The surface that this nanobody covers on HPr, a phosphocarrier protein from Clostridia, runs across several β-strands and onto neighbouring loops and a helix. It mixes acidic side chains, hydrophobic patches and exposed backbone.

Target sequence: MKNLEIELTNETGLHARPASLFIREASKYTSDIVVVKDGTEYNGKSIMGILSMGATKGDKLNIKIDGSDEEEAYEGLKNLFENEIK

Starting nanobody: QVQLVESGGGVVQPGRSLRLSCAASGSISSLNRMGWYRQAPGKQRELVASINVARGAANYADSVKGRFTISRDNSKNTMYLQMNSLKPEDTAVYYCYARATDPDAPGGSIFIRYWGQGTQVTVSS

This is the structural model for those sequences.
């Protein structure tokens, strides 16, 4: 199991387009992906999950990644937040 | 609601085996993951093993890889943990857990965890 800790730095957080980008990346992997915000566990492969958590600039997320391709999923999601959601 | 009933804990000597069982009942159609956590005295609860309900894919903590095997009987909604080559550091309360999608949240957006009451495993000479 891998944990990716992210602090959102972009103005829109995980709204609209960033949420769509997150789902496309997460859906590439067979690993289980759970996004923890304020103690609530959101389904990281559900667009409704990502939108409903209301993540905005400055929010801290812990993304729990667990599966056979967890290393690839970790790096893919890390790259997404560092390079594509800005 | 989901109920989880654990069994199979006990006291054993180092090097021996135990098999834990966890039977799930209730609103079980929304379960997507089951597994085992353990908590040793003075330590935080840690994941031991988990299994994807639909695919049967298993994941293990590094400390138990090669010694423990998680499995599930699809027809009985029962999960097992086969614990071989037990060591004193495996001594803990073992908790069965299950994860489901929250039926009150739209589109499977939020997960809920359910916990068993725990079963004691003690490995000592």

Numbering is sequential along each chain, not by an antibody scheme. Every structure here is predicted, and every verdict on binding comes from scoring those models, not from measurement. Each step makes a mutation in the parent, the best design so far, and is compared with it.

## Step 1: F111W

What happens with a larger aromatic ring in CDR3? F111W is predicted to bind more weakly. In the parent, F111 rests against the target's V34, Y42 and N43, and its backbone hydrogen-bonds to that of E41. Tryptophan yields no reliable model of the complex, perhaps because its bulk disturbs this strand pairing. F111 stays.

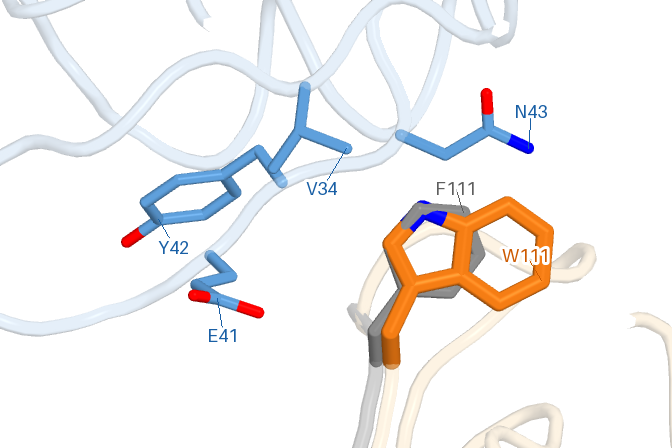
F111W beside the target's V34, E41, Y42 and N43, with the old side chain gray, the new one orange and target residues blue. Dashes in these pictures mark polar contacts in a single prediction; the text counts only contacts that most of the models share.

## Step 2: I110F

How does phenylalanine fare one position earlier in CDR3? I110F is a poorer predicted binder. The binder's I110 lies against T40 and Y42 of the target, whereas the mutant cannot be placed with confidence. A compact, branched side chain may fit here better than a flat ring, and isoleucine is kept.

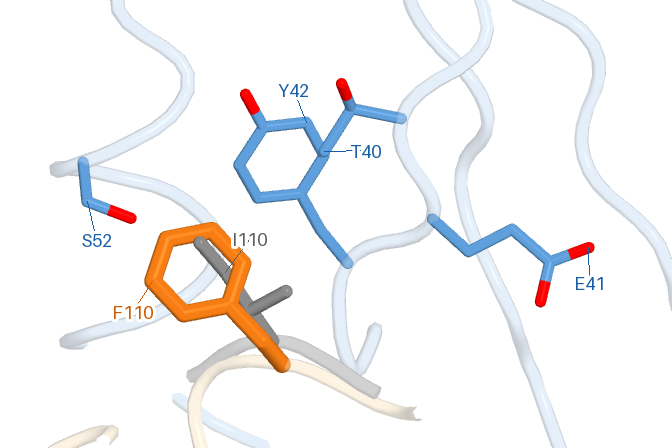
I110F with the target's T40, E41, Y42 and S52.

## Step 3: R99G

What follows from removing the side chain at CDR3 position 99? R99G is expected to reduce affinity, and is dropped. The binder's R99 forms a salt bridge with the target's D32, and with glycine no dependable pose emerges. Lost charge, an empty space or a looser loop could each be responsible; this step cannot separate them.

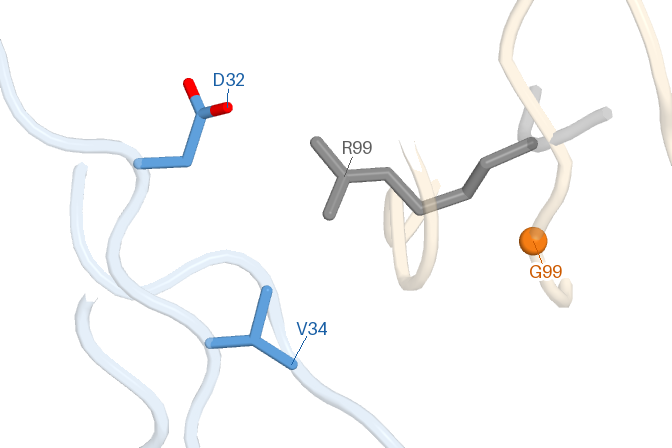
R99G near the target's D32 and V34.

## Step 4: R99L

And with leucine in the same place? R99L is predicted to bind far more tightly, and becomes the parent. The salt bridge from position 99 to the target's D32 goes, and leucine only grazes the target's V34 and E41.

Other changes appear around it. In CDR1, the binder's N32 now hydrogen-bonds to the target's D32, while R33 settles against the target's D66 and hydrogen-bonds to its backbone. N59 in CDR2 gives up its packing against D66. Leucine may fill space that glycine leaves empty while letting CDR1 seat better than arginine does.

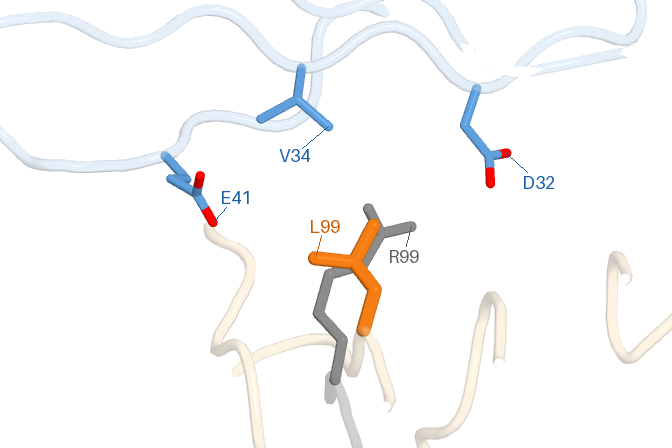
R99L among the target's D32, V34 and E41.

## Step 5: S109A

Does the hydroxyl at CDR3 position 109 matter? S109A leaves predicted affinity about the same. Like serine, alanine pairs its backbone with the target's N43 and sits against M48. Neither contact uses the hydroxyl, which probably explains the tolerance. The parent keeps serine.

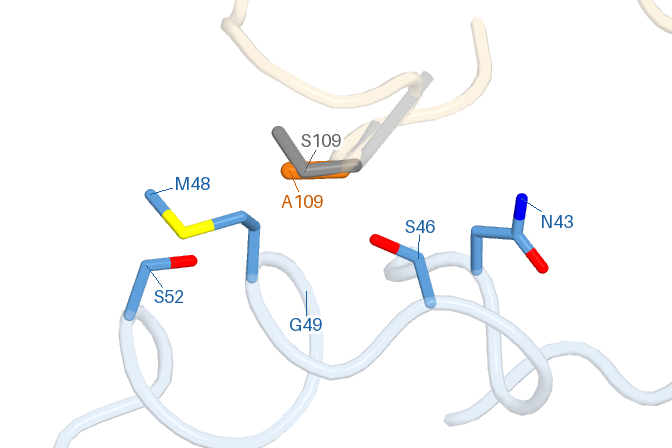
S109A with the target's N43, S46, M48, G49 and S52.

## Step 6: R113S

What does a short polar residue do in place of this CDR3 arginine? R113S is expected to enhance affinity, and is carried forward alongside R99L. Arginine lies along the target's E41 and forms a salt bridge with it, but also comes close to the target's positively charged K64. Serine hydrogen-bonds to E41 instead. Relief from that repulsion plausibly outweighs the lost salt bridge.

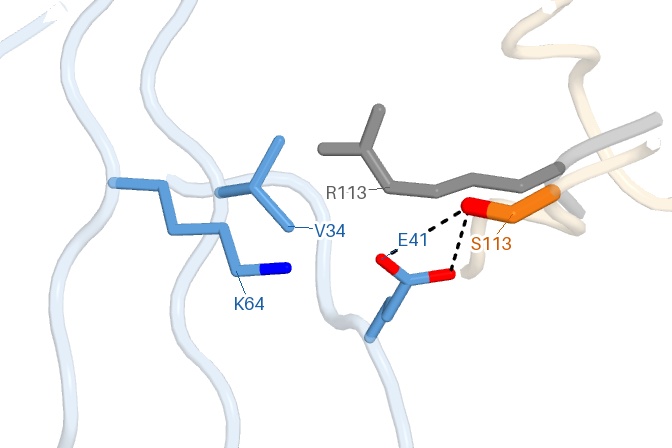
R113S near the target's V34, E41 and K64.

## Step 7: G108D

How does aspartate compare with glycine at CDR3 position 108? By the score, G108D is level with the parent. The backbone hydrogen bond to the target's N43 persists, and the new side chain also bonds to N43. That gain may be offset by the cost of drawing a charge away from water. Glycine remains.

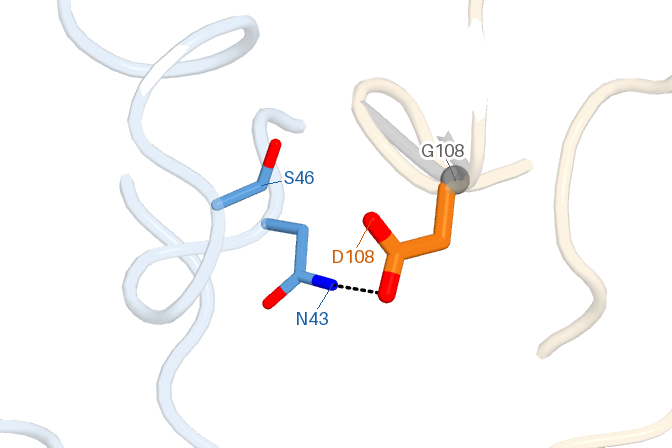
G108D beside the target's N43 and S46.

## Step 8: S109F

What if CDR3 position 109 carries a ring? S109F is a much poorer predicted binder, and is rejected. The backbone still pairs with the target's N43, and phenylalanine reaches beyond M48 to G49 and S52. However, the binder's P106 loses its contact with M48. Since serine and alanine both serve, the likely problem is bulk that shifts the loop.

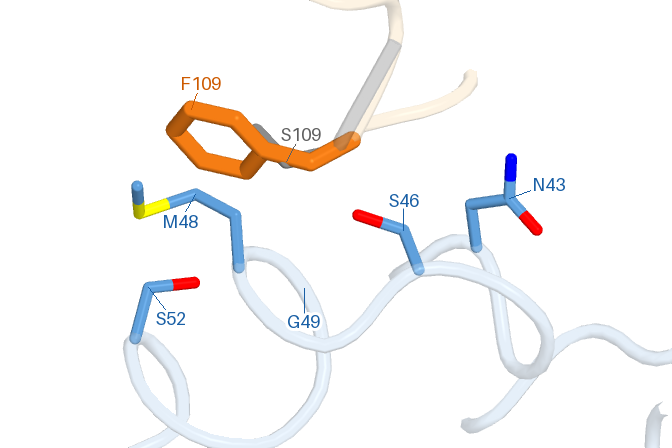
S109F with the target's N43, S46, M48, G49 and S52.

## Step 9: Y97F

What comes of removing a hydroxyl at the base of CDR3? Y97F is inferior by the score, so tyrosine stays. Neither residue makes a consistent contact with the target, and the contacts therefore leave this result unexplained.

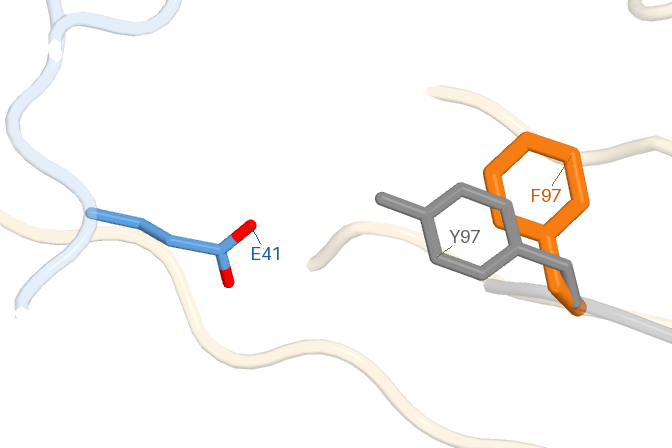
Y97F with the target's E41.

## Step 10: R33K

How does lysine compare with arginine in CDR1? R33K is predicted to bind about as tightly as the parent. Arginine lies against the target's D32 and D66, forms salt bridges with both and hydrogen-bonds to the D66 backbone. Lysine keeps only the D66 salt bridge, but the binder's N52 gains a hydrogen bond to D32, which may compensate. R33 is retained.

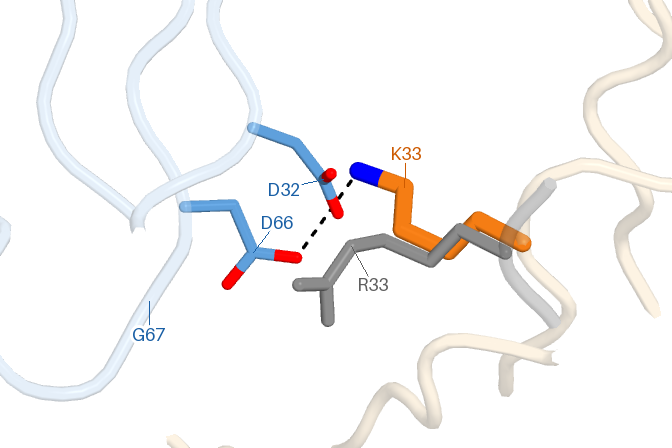
R33K near the target's D32, D66 and G67.

## Step 11: S50R

What does a positive charge do at CDR2 position 50? S50R is expected to reduce affinity sharply, and is discarded. The binder's S50 hydrogen-bonds to the target's D66. Arginine could in principle pair with that acid, yet the prediction finds no convincing arrangement of the complex. There may be too little room for so long a side chain.

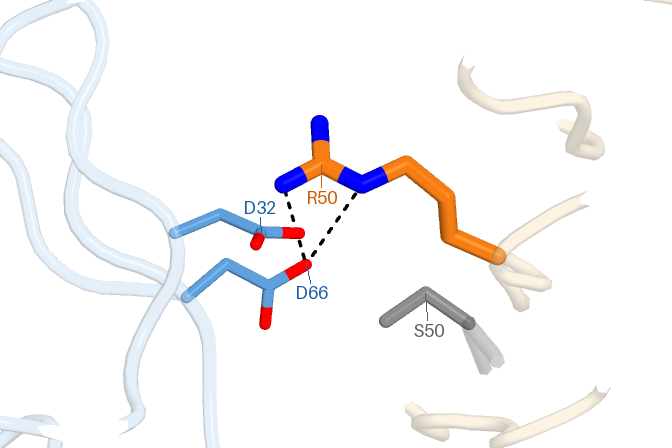
S50R with the target's D32 and D66.

## Step 12: G107L

How does leucine fare at CDR3 position 107? G107L makes no clear difference to predicted binding. Glycine and leucine both merely brush the target's S46 and M48, suggesting that the added side chain finds little to grip. The parent is unchanged.

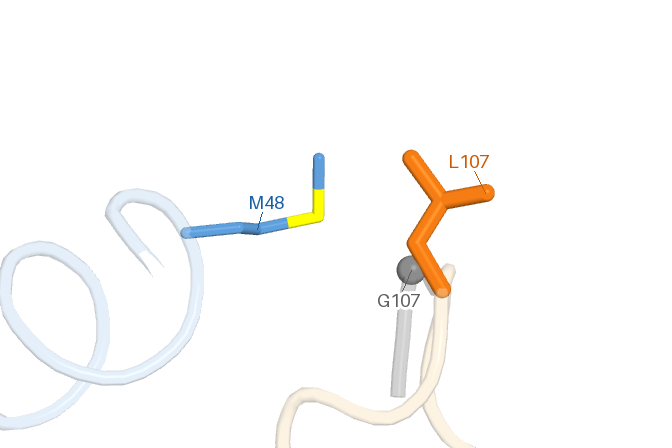
G107L beside the target's M48.

## Step 13: F111Q

What happens when CDR3 position 111 turns polar? F111Q is far inferior by the score. In the current parent, phenylalanine covers the target's V34 and N43 while its backbone pairs with E41. Glutamine leaves the binding mode uncertain. Together with F111W, this suggests a site sensitive to both size and hydrophobic character, and F111 is kept.

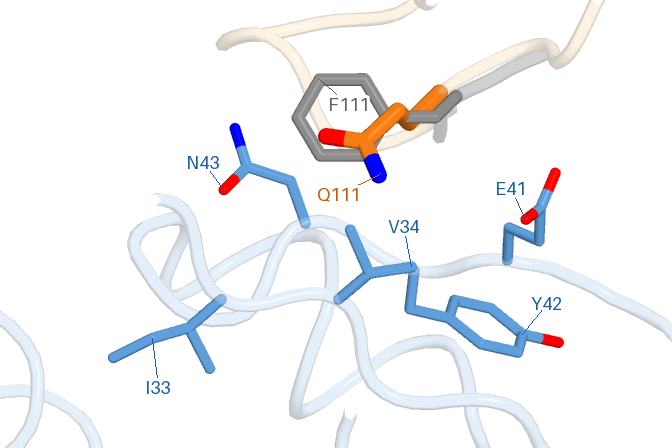
F111Q laid onto the parent's pose, with the target's I33, V34, E41, Y42 and N43.

## Step 14: I110Y

And tyrosine at CDR3 position 110? I110Y is predicted to bind much more weakly, and is not adopted. Tyrosine still meets the target's Y42 but loses isoleucine's contact with T40, while the binder's G107 gains a backbone hydrogen bond to the target's S46. Both aromatic replacements fall short, pointing to a preference for isoleucine's shape.

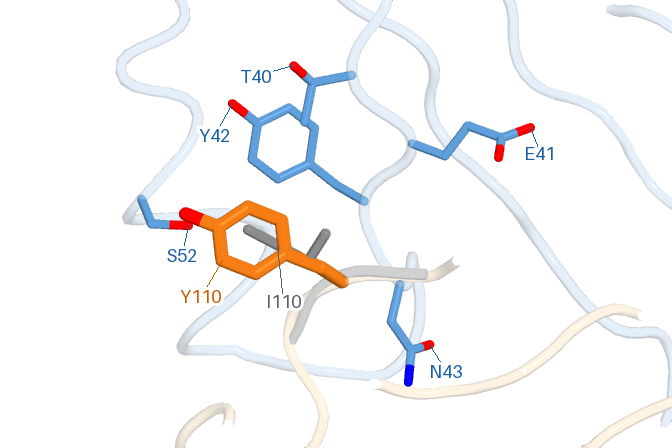
I110Y among the target's T40, E41, Y42, N43 and S52.

## Step 15: S50N

What does an amide do at CDR2 position 50? S50N is a far poorer predicted binder. Asparagine can donate hydrogen bonds, as serine does to the target's D66, but this mutant produces no trustworthy pose. Both replacements tried here are larger than serine, so the spot may need its short reach. S50 stays.

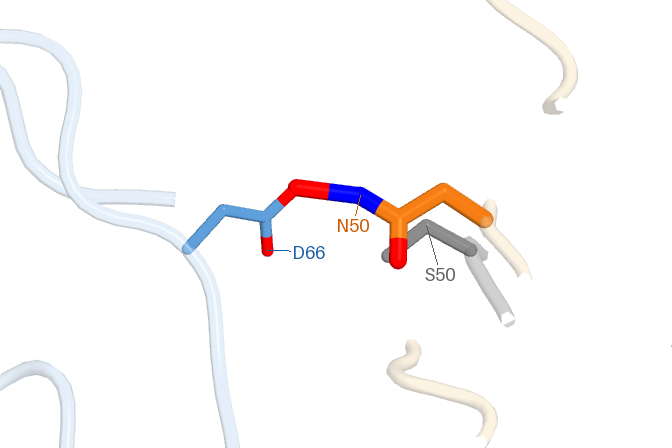
S50N beside the target's D66.

## Step 16: L99K

What if CDR3 position 99 is positively charged again? L99K is expected to reduce affinity greatly. Where leucine only skims the target's V34 and E41, lysine presses against V34 and forms a salt bridge with E41. Partly burying a charge may cost more than that pairing returns. Leucine, which outperforms arginine, glycine and lysine in these predictions, remains.

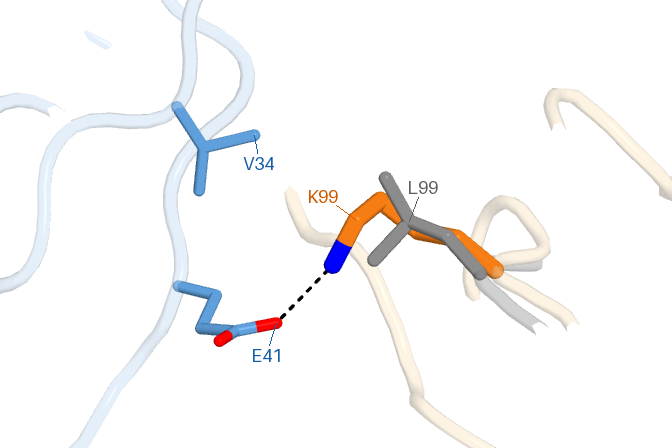
L99K with the target's V34 and E41.

## Step 17: N59K

How does lysine fare at CDR2 position 59? N59K is predicted to bind far more weakly, and is set aside. Asparagine hydrogen-bonds to the target's D66 and E70 and rests against G67. Lysine forms salt bridges with both acids and lies against G67 and E70. Elsewhere, the binder's L99 gains contact with the target's D32, and its G107 backbone bonds to the target's S46. These contacts look favorable and do not account for the loss.

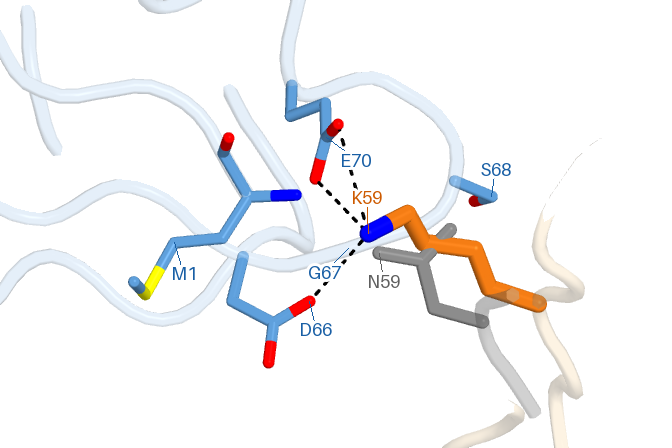
N59K near the target's M1, D66, G67, S68 and E70.

## Step 18: N59L

And leucine at that CDR2 position? By the score, N59L is greatly inferior, so asparagine is retained. Leucine is similar in size but cannot make the side-chain hydrogen bonds to the target's D66 and E70, and the model settles on no credible pose. Taken with N59K, this suggests that the site favors a short, neutral, polar group.

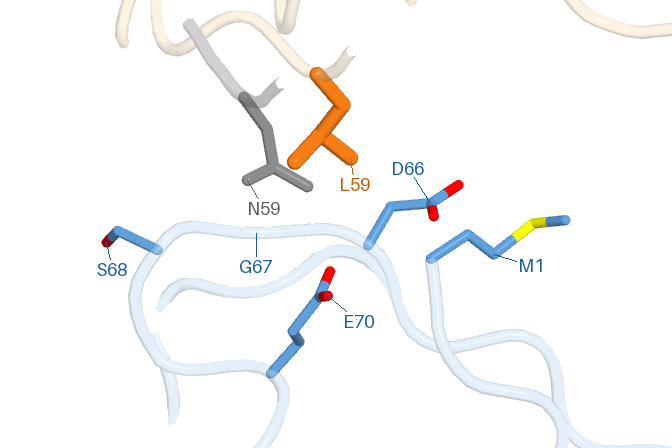
N59L near the target's M1, D66, G67, S68 and E70.

## Step 19: A105S

What does adding a hydroxyl at CDR3 position 105 do? A105S is a much poorer predicted binder, and alanine stays. Neither residue touches the target consistently, so the contacts offer no explanation. An effect on loop shape is possible, but only a guess.

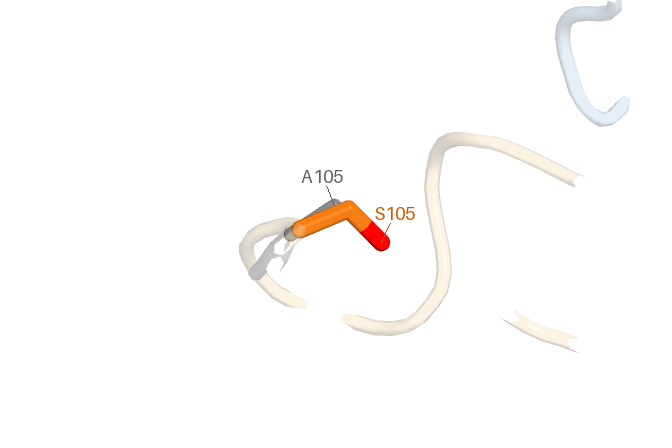
A105S, with no target residue close enough to be drawn.

## What this target wants

The best design carries R99L and R113S. It is predicted to bind far more tightly than the starting nanobody, and its interface is modelled with confidence.

Final sequence: QVQLVESGGGVVQPGRSLRLSCAASGSISSLNRMGWYRQAPGKQRELVASINVARGAANYADSVKGRFTISRDNSKNTMYLQMNSLKPEDTAVYYCYALATDPDAPGGSIFISYWGQGTQVTVSS

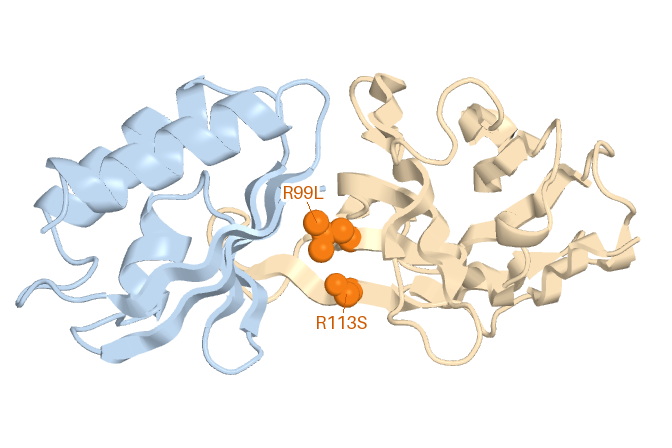
The whole final complex, with the target pale blue, the binder pale orange and the side chains that differ from the start as orange spheres.

The predictions favor a CDR3 that runs along the target's strand, with the backbones of binder residues 108, 109 and 111 bonding to N43 and E41. They favor isoleucine at 110 against the target's T40 and Y42, and phenylalanine at 111 over V34 and N43. A small residue at 109 lets the binder's P106 share the target's M48. Leucine is preferred at 99, and serine at 113, where it reaches the target's E41 without bringing a positive charge near K64.

At the target's acidic D32, D66 and E70, the models favor the binder's neutral hydrogen-bonding N32, S50 and N59, with either arginine or lysine at 33. The binder's framework L47 adds contact with the target's M1. Positions 107 and 108 tolerate the replacements tried, without predicted gain.

The predictions argue against aromatic rings at 109 and 110, tryptophan or glutamine at 111, glycine at 99, larger residues at 50 and leucine at 59. They also favor keeping Y97 and A105, though neither makes steady contact. Avoid adding positive charge simply because an acid is nearby: at binder positions 59, 99 and 113, designs with a salt bridge are poorer predicted binders than those with the preferred neutral side chain.